User: The target is small ribosomal subunit protein bS20 from Bartonella quintana: MANTPSAQKAVRKVAARTQINRARRSRVRAFMRKFYDALAGGDKVSAEVAFKNFEPEIMRAVSKGVFHKNTAARKVSRLAKRLKALSV

The starting binder is a nanobody: QVQLQESGGGLVQPGGSLRLSCAASGFTSDNFSLSWVRQAPGEGREWVSSISSDDGATYYADSVKGRFTIARDNVKNTLYLLMDSLKSDDTAVYYCARIDMDSLEISWGQGTQVTVSS

Predicted complex (target, then binder):
Amino acid sequence: MANTPSAQKAVRKVAARTQINRARRSRVRAFMRKFYDALAGGDKVSAEVAFKNFEPEIMRAVSKGVFHKNTAARKVSRLAKRLKALSV
Amino acid sequence: QVQLQESGGGLVQPGGSLRLSCAASGFTSDNFSLSWVRQAPGEGREWVSSISSDDGATYYADSVKGRFTIARDNVKNTLYLLMDSLKSDDTAVYYCARIDMDSLEISWGQGTQVTVSS
Repeated sequence: MANTPSAQKAVRKVAARTQINRARRSRVRAFMRKFYDALAGGDKVSAEVAFKNFEPEIMRAVSKGVFHKNTAARKVSRLAKRLKALSV
Repeated sequence: QVQLQESGGGLVQPGGSLRLSCAASGFTSDNFSLSWVRQAPGEGREWVSSISSDDGATYYADSVKGRFTIARDNVKNTLYLLMDSLKSDDTAVYYCARIDMDSLEISWGQGTQVTVSS
């Protein structure tokens, strides 16, 4: 077991980072859900707001190692295309 | 292939209740959101409620909060919408939808008619 003060500090740091990363994933997912809920209801204004919140949030998650950059780029591109198609 | 089939619609008087069901199958992933969306005659679609697969969190449009309850039976792979205190404004075709949160594909059911008339 981790008996040294340094090893015990490392265990606490890993646990805290894991919780922060879970919150980041959940926030990204919540904005995607809000976007698709708005899209499903034909509400372009709400979908635009959700997209504007989603893009920086997923890019921040990439910089923290929570999402791969290619996955994030694909999601951003798909949401942008669907938002553009929502007109009339 | 994802398949969604709604049922439980019908004619009900104002103030009445209905329970809608959506039988779901063919899921290719476990990271998704399930939603109810409605469309009144001659109107655009309106999002009603959603439930997330990961934590079971539920969400409601302001127009239905306190009156509608979304629930999911994971064993039966069935989505429910419990509708109480129905009003004439709730008259619509109700669709079940699944959003795959990885692929971002949306699958739709065929819809079930709910009619609230005095």

How does it sit on the target?

Expert: Every structure and binding outcome here is computed, and none comes from measurement. Residues are numbered sequentially along each chain, not by an antibody scheme.

The nanobody lies across a helical surface. Its CDR1 and CDR2 loops gather around target Arg29, while binder Trp47 and Ser50 hydrogen-bond to target Asp37. Framework residues Val37, Arg45 and Trp108 cover target Ala40. CDR3 rests against target Tyr36 and reaches the target's basic patch of Lys75, Arg78 and Arg82.

User: The first round puts isoleucine in place of Ser53, which hydrogen-bonds to target Arg29, and phenylalanine in place of Tyr59, which lies against target Arg33. Does that make a better or a worse binder?

Expert: A worse binder, by prediction, so the starting design stays. The variant has no reliable placement from which to read contacts. Both mutations remove a hydroxyl near an arginine, which may cost polar interactions, but their effects can't be separated.

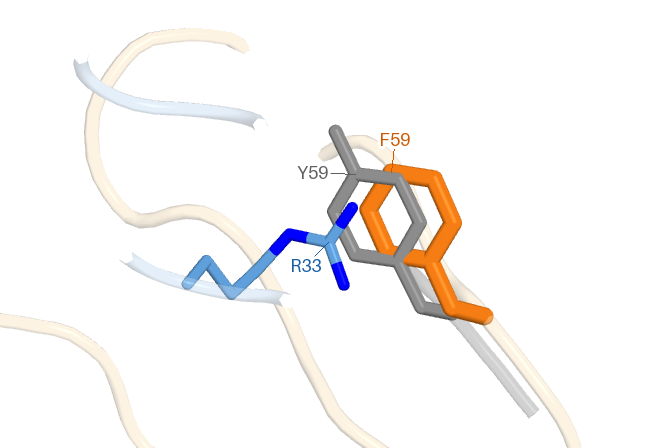
Phenylalanine in place of Tyr59 beside target Arg33, with the old side chain gray, the new one orange and target residues blue. These views use one predicted model apiece and draw its polar contacts as dashes; a bond that most other predictions lack is treated as absent in the text.

User: Next come histidine in place of Phe32, aspartate in place of Ser52 and arginine in place of Ser53. All three old residues hydrogen-bond to target Arg29, Phe32 through its backbone. Does this strengthen or weaken the complex?

Expert: It is predicted to weaken it, leaving the binder's position uncertain. A new arginine might repel target Arg29, though either of the other mutations could be responsible.

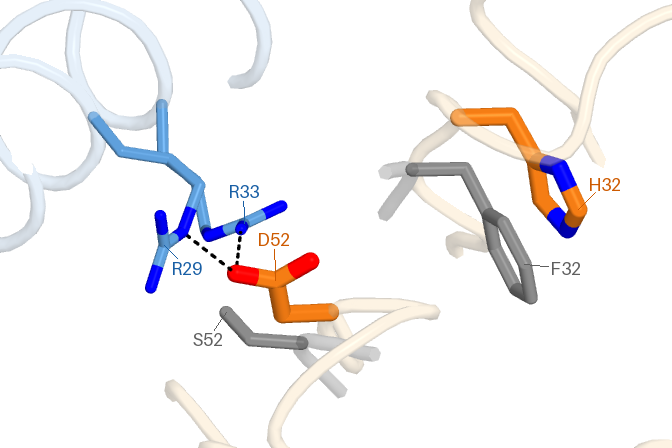
Aspartate in place of Ser52 and histidine in place of Phe32, near target Arg29 and Arg33.

User: Binder Leu104 nestles among target Tyr36, Lys75, Arg78 and Leu79, with backbone hydrogen bonds to Tyr36 and Arg82. Does valine in place of Leu104 damage the interface?

Expert: Yes, predicted binding suffers, and no dependable pose emerges. Valine is shorter and branches closer to the backbone, so with the rest of this loop unchanged it may fill the space less well.

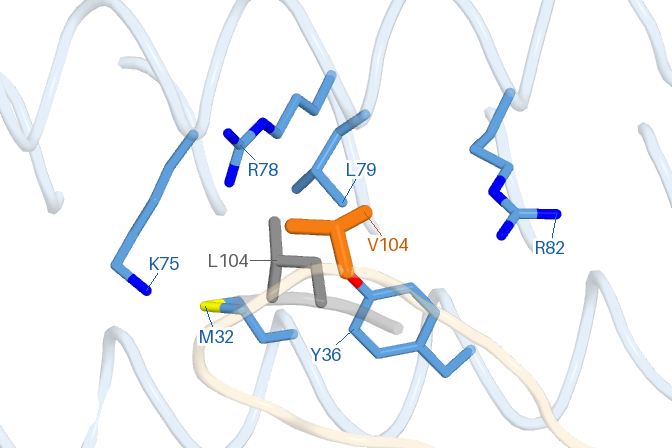
Valine in place of Leu104, among target Tyr36, Lys75, Arg78 and Leu79.

User: Binder Ile99 touches target Tyr36. How would you rate phenylalanine in place of Ile99?

Expert: Beneficial, the predictions say, and this becomes the best design so far. Phe99 also lies against target Tyr36, and its aromatic ring may offer a broader surface in this pose. The gain comes although binder Phe32 loses its backbone bond to target Arg29 and binder Leu104 loses touch with target Leu79.

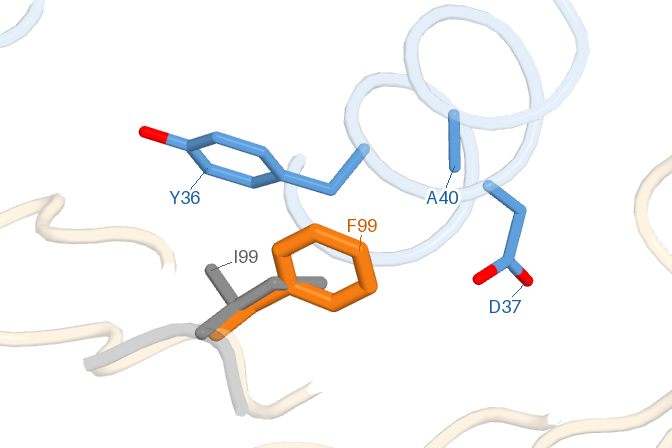
Phenylalanine in place of Ile99, near target Tyr36, Asp37 and Ala40.

User: Now take leucine in place of Phe99, aspartate in place of Leu104 and serine in place of Glu105. Phe99 meets target Tyr36, Leu104 leans on target Lys75 and Arg78, and Glu105 only grazes target Arg78 and Arg82. Better or worse?

Expert: Worse in the models, so the Phe99 design stays. Leu99 still meets target Tyr36, and Ser105 makes no lasting contact. Asp104 touches target Tyr36, forms salt bridges with Lys75 and Arg78, and keeps a backbone bond to Arg82. Those bridges may not repay the cost of stripping water from a charge, or the lost ring at 99 may matter more.

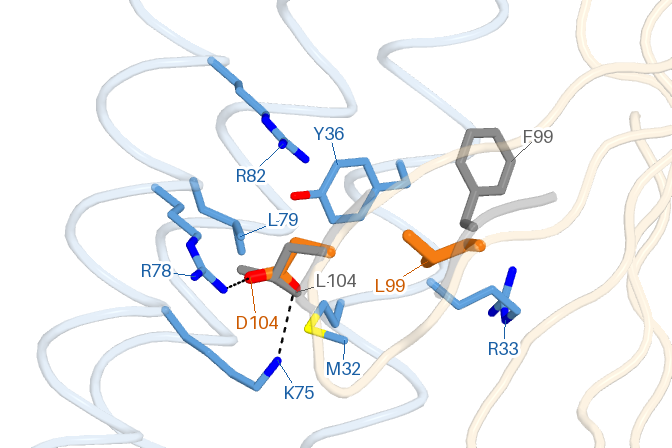
Aspartate in place of Leu104 and leucine in place of Phe99, near target Tyr36, Lys75, Arg78 and Arg82.

User: Binder Ser50 hydrogen-bonds to target Asp37. Does proline in place of Ser50 strengthen or weaken the complex?

Expert: It weakens the predicted complex greatly, and no convincing arrangement remains. Proline has no hydroxyl to offer the aspartate and may also distort the binder's strand.

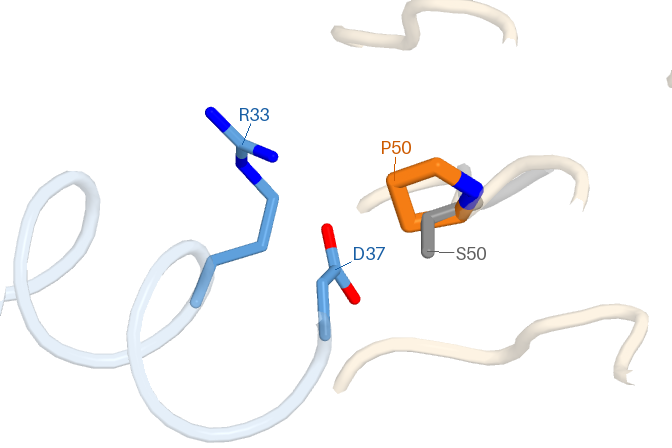
Proline in place of Ser50, overlaid on the earlier pose near target Arg33 and Asp37.

User: Binder Asp54 forms a salt bridge with target Arg29. Would histidine in place of Asp54 damage the interface?

Expert: Yes, binding is expected to suffer badly. The new contacts are unclear, but a mostly neutral histidine probably can't replace a negative charge facing this arginine-rich surface.

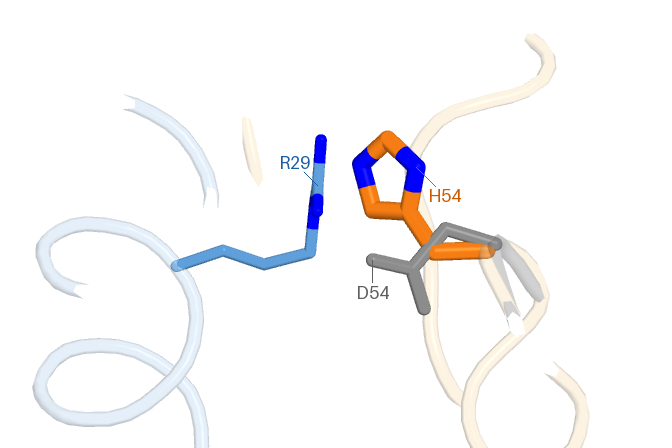
Histidine in place of Asp54, overlaid on the earlier pose near target Arg29.

User: Rate tyrosine in place of Phe99, arginine in place of Leu104 and lysine in place of Ile106. All three old residues contact target Tyr36, and Leu104 also adjoins the basic patch.

Expert: Very harmful, by prediction, with no settled pose. Adding positive charges near target Lys75, Arg78 and Arg82 is a plausible cause, though no single mutation is isolated.

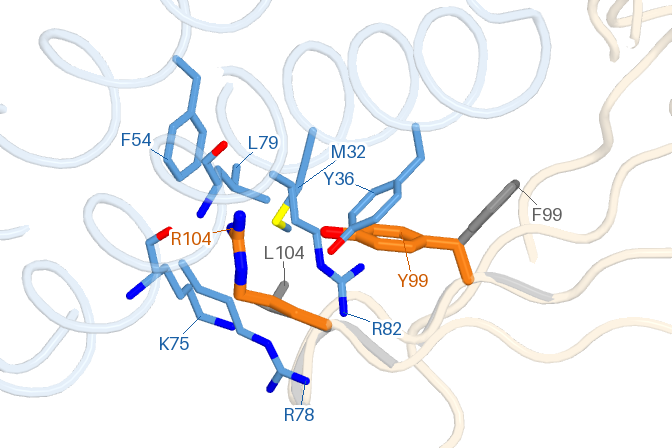
Arginine in place of Leu104 and tyrosine in place of Phe99, overlaid on the earlier pose near target Tyr36, Lys75, Arg78 and Arg82.

User: What about tryptophan in place of Asp54, the partner of target Arg29, with phenylalanine in place of Leu104, which rests on target Lys75 and Arg78? Is that a better or a worse binder?

Expert: A far worse one in the models, which can't place it reliably. The salt-bridging charge is gone, and both larger rings may crowd the interface.

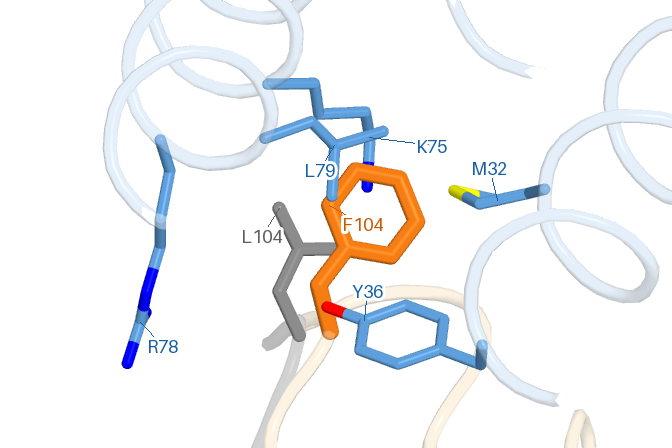
Phenylalanine in place of Leu104, overlaid on the earlier pose near target Tyr36, Lys75, Arg78 and Leu79.

User: In the best design so far, Ser52 has no consistent target contact and Asp102 only brushes target Lys75. Do tyrosine in place of Ser52 and glutamate in place of Asp102 strengthen or weaken the complex?

Expert: They are predicted to strengthen it, and both are carried forward. Tyr52 lies along target Arg33 and hydrogen-bonds to its backbone and to target Asp37. Glu102 makes a backbone hydrogen bond with target Arg78.

The pose also shifts. Binder Asp54 and Asp55 gain salt bridges to target Arg33, and binder Val37 moves from target Ala40 to Gly41. Hydrogen bonds from binder Asn31 to target Arg29 and from binder Arg45 to target Ala40 disappear. Tyrosine's longer reach could explain the gain, though this round alone can't establish that.

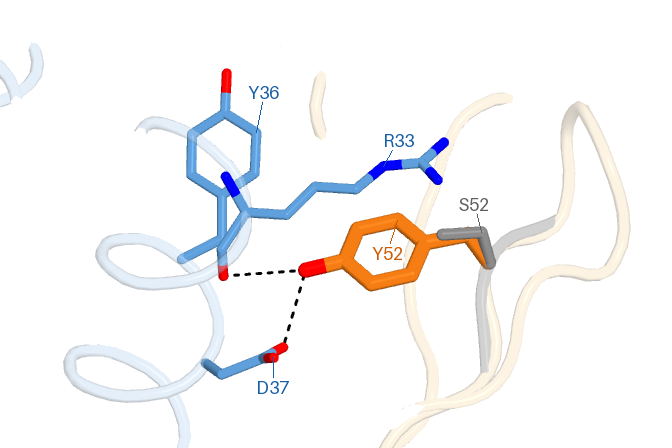
Tyrosine in place of Ser52 near target Arg33, Tyr36 and Asp37, with the old binder overlaid on the new pose.

User: Binder Ser50 still bonds to target Asp37, and Ala57 just skims target Arg33. Do aspartate in place of Ser50 and methionine in place of Ala57 damage the interface?

Expert: Yes, modelled binding suffers severely, and the pose becomes uncertain. Asp50 would probably repel target Asp37, and methionine's bulk may add to the trouble.

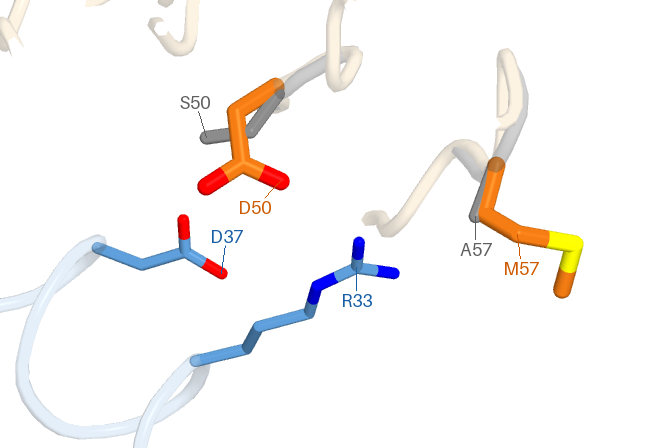
Aspartate in place of Ser50 and methionine in place of Ala57, overlaid on the earlier pose near target Arg33 and Asp37.

User: Rate arginine in place of Tyr52, which links target Arg33 and Asp37, with asparagine in place of Leu104, which now contacts target Arg78, Leu79 and Arg82.

Expert: Strongly harmful to predicted binding, with no trustworthy structure to inspect. Arginine would bring a like charge beside target Arg33, and asparagine a polar group beside target Leu79. Either could account for it.

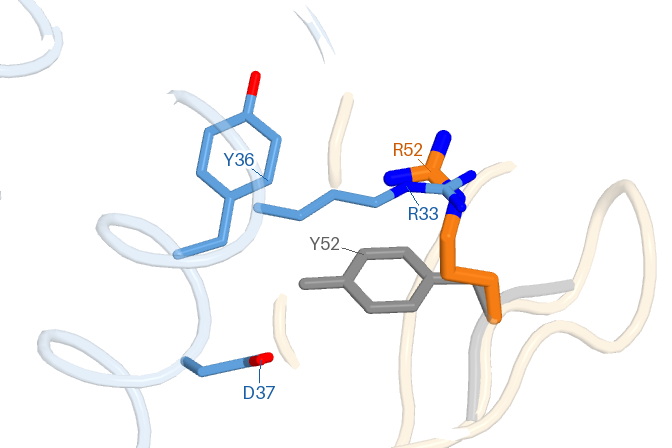
Arginine in place of Tyr52, overlaid on the earlier pose near target Arg33, Tyr36 and Asp37.

User: Binder Met101 now rests against target Tyr36. Does serine in place of Met101 make a better or a worse binder?

Expert: A much worse binder, by prediction, and one without a clear pose. In this version of the loop, serine may be too small to make up for methionine's nonpolar contact.

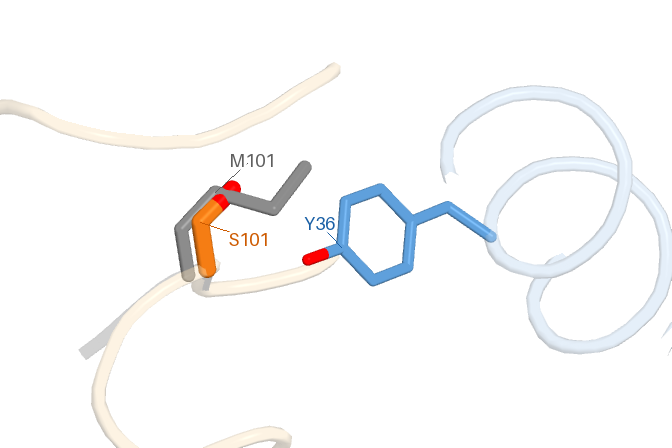
Serine in place of Met101, overlaid on the earlier pose beside target Tyr36.

User: The next round combines isoleucine in place of Phe99, serine in place of Met101 and valine in place of Leu104. Phe99 touches target Tyr36 and Leu39, Met101 touches Tyr36, and Leu104 contacts Arg78, Leu79 and Arg82. Is the complex stronger or weaker?

Expert: Stronger in the predictions, making this the best design so far. Ile99 keeps the contacts with target Tyr36 and Leu39, Ser101 makes backbone hydrogen bonds with target Tyr36 and Lys75, and Val104 fits against target Tyr36, Leu79 and Arg82. Binder Val37 returns from target Gly41 to Ala40, while binder Ile106 loses its contact with that alanine and Trp108 its hydrogen bond to it.

Ser101 and Val104 each hurt alone in earlier designs, and Phe99 beats isoleucine in the starting one. Perhaps three smaller side chains together let CDR3 settle in a way that one alone cannot.

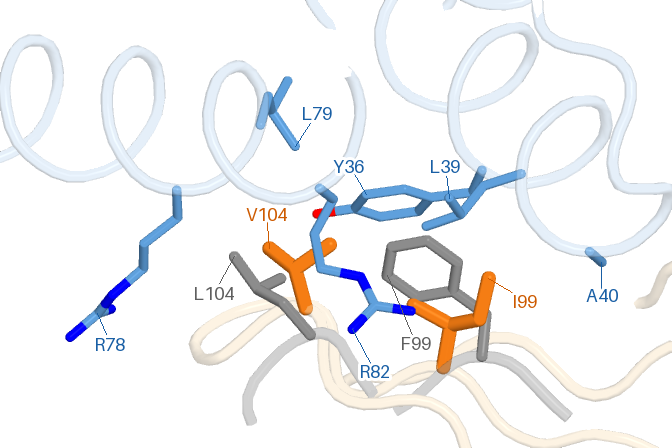
Valine in place of Leu104 and isoleucine in place of Phe99, near target Tyr36, Leu39, Leu79 and Arg82.

User: Binder Glu105 hardly reaches target Arg82, and Ile106 sits against target Leu39. Would isoleucine in place of Glu105 and proline in place of Ile106 damage the interface?

Expert: Yes, computed binding falls sharply, and the contacts can't be assigned. Proline may bend the base of CDR3, and losing a negative charge near the basic patch could also count.

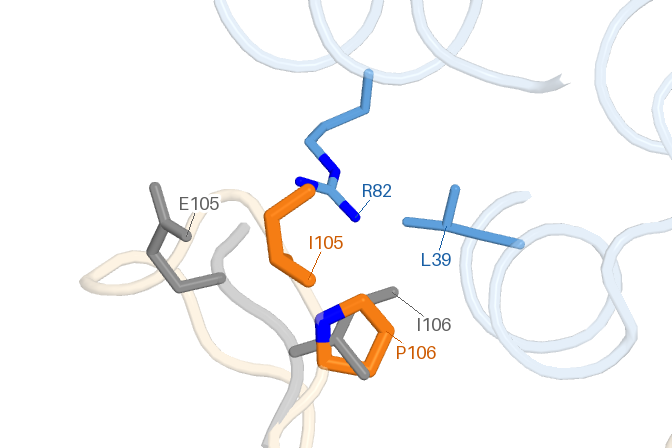
Proline in place of Ile106 and isoleucine in place of Glu105, overlaid on the earlier pose near target Leu39 and Arg82.

User: Rate serine in place of Tyr52, leucine in place of Tyr59 and valine in place of Ile106. Both tyrosines touch and hydrogen-bond to target Arg33, Tyr52 also bonds to Asp37, and Ile106 meets target Leu39.

Expert: Very harmful, the models suggest, and they give no firm placement. Removing both tyrosines probably dismantles much of the network around target Arg33, though the shorter side chain at 106 may contribute.

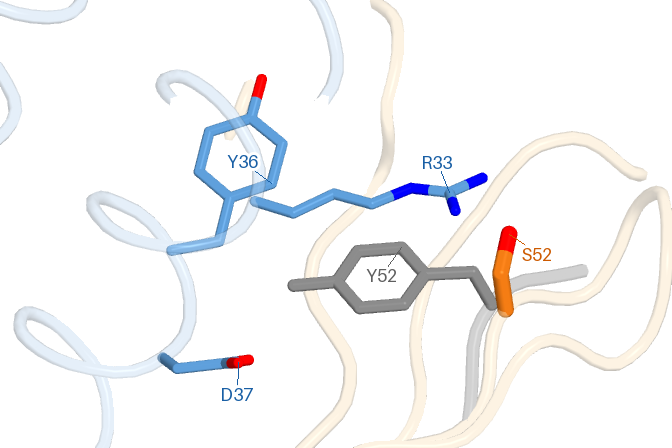
Serine in place of Tyr52, overlaid on the earlier pose near target Arg33, Tyr36 and Asp37.

User: Binder Glu102 has a backbone hydrogen bond with target Arg78. Is the binder better or worse with aspartate in place of Glu102?

Expert: Neither; predicted binding stays comparable, and Glu102 is kept. Aspartate makes the same backbone bond, so side-chain length seems to matter little here. That points to Tyr52 as the likelier source of the gain when it arrives together with Glu102.

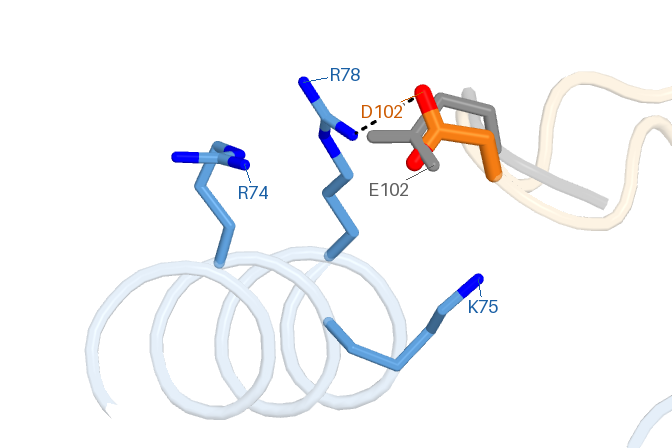
Aspartate in place of Glu102, near target Arg74, Lys75 and Arg78.

User: Now take glycine in place of Ala57, leucine in place of Ile99 and aspartate in place of Glu102. Ala57 grazes target Arg33, Ile99 touches target Tyr36 and Leu39, and Glu102 bonds to target Arg78. Does this strengthen or weaken the complex?

Expert: It weakens the modelled complex, although each new residue keeps its predecessor's contacts. Binder Val104 trades target Tyr36 for Arg78, binder Tyr52 picks up Tyr36, and binder Val37 slides from target Ala40 to Gly41. These contacts don't clearly explain the loss. Since Asp102 alone is neutral, glycine's flexibility or leucine's shape is the likelier cause.

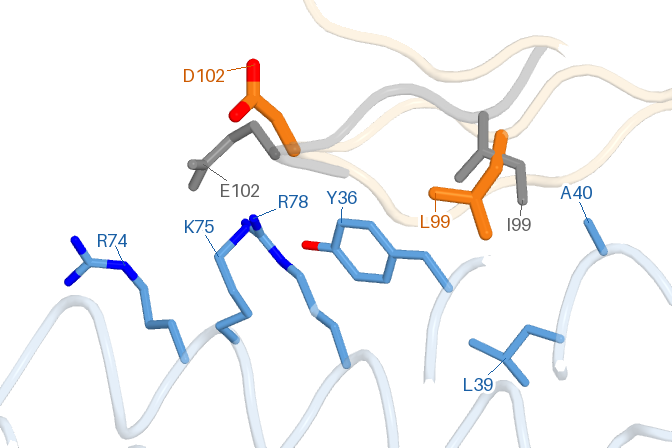
Leucine in place of Ile99 and aspartate in place of Glu102, near target Tyr36, Leu39, Lys75 and Arg78.

User: Binder Tyr52 lies on target Arg33 and hydrogen-bonds to its backbone and to Asp37. Does phenylalanine in place of Tyr52 damage the interface?

Expert: Yes, predicted binding suffers heavily, and no reliable pose is found. Only the hydroxyl is removed, which suggests that its hydrogen bonds are central and that the ring alone isn't enough.

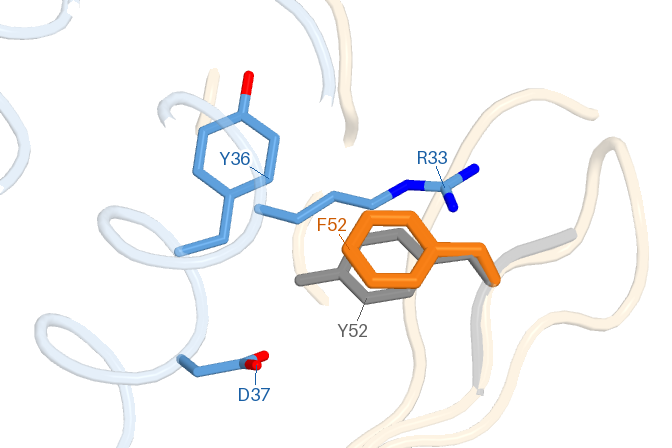
Phenylalanine in place of Tyr52, overlaid on the earlier pose near target Arg33, Tyr36 and Asp37.

User: Which design is best overall?

Expert: The one from round fourteen: QVQLQESGGGLVQPGGSLRLSCAASGFTSDNFSLSWVRQAPGEGREWVSSIYSDDGATYYADSVKGRFTIARDNVKNTLYLLMDSLKSDDTAVYYCARIDSESVEISWGQGTQVTVSS

It differs from the start by Tyr52, Ser101, Glu102 and Val104, with position 99 back at isoleucine. Its predicted binding is far better than the start's, and its interface is modelled with confidence.

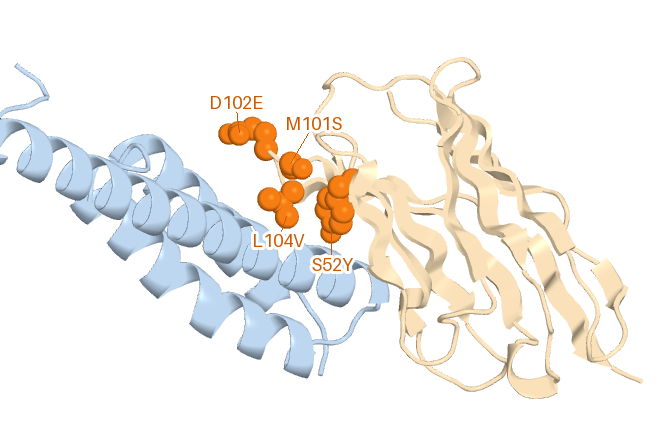
The whole final complex, with the target pale blue, the binder pale orange and side chains that differ from the start as orange spheres.

User: What does this target want from a binder?

Expert: Around target Arg33 and Asp37, the predictions favor hydroxyls and negative charges in CDR2. Binder Ser50 bonds to the aspartate, Tyr52 links both residues, and Tyr59, Asp54 and Asp55 hold the arginine.

Against target Tyr36, Leu39 and Leu79, they favor nonpolar side chains at binder positions 99, 104 and 106, with framework Val37 and Trp108 covering target Ala40. Ile99, Ser101 and Val104 are favored as a set, so these positions are best judged together. Binder position 102 bonds through the backbone and accepts either acidic residue.

The predictions disfavor removing the hydroxyl of Tyr52 or the charge of Asp54, and putting proline at 50. With less certainty, because the mutations come in groups, they also disfavor an acid facing target Asp37, proline at 106, polar or bulky residues at 104, and new positive charges facing this already basic target.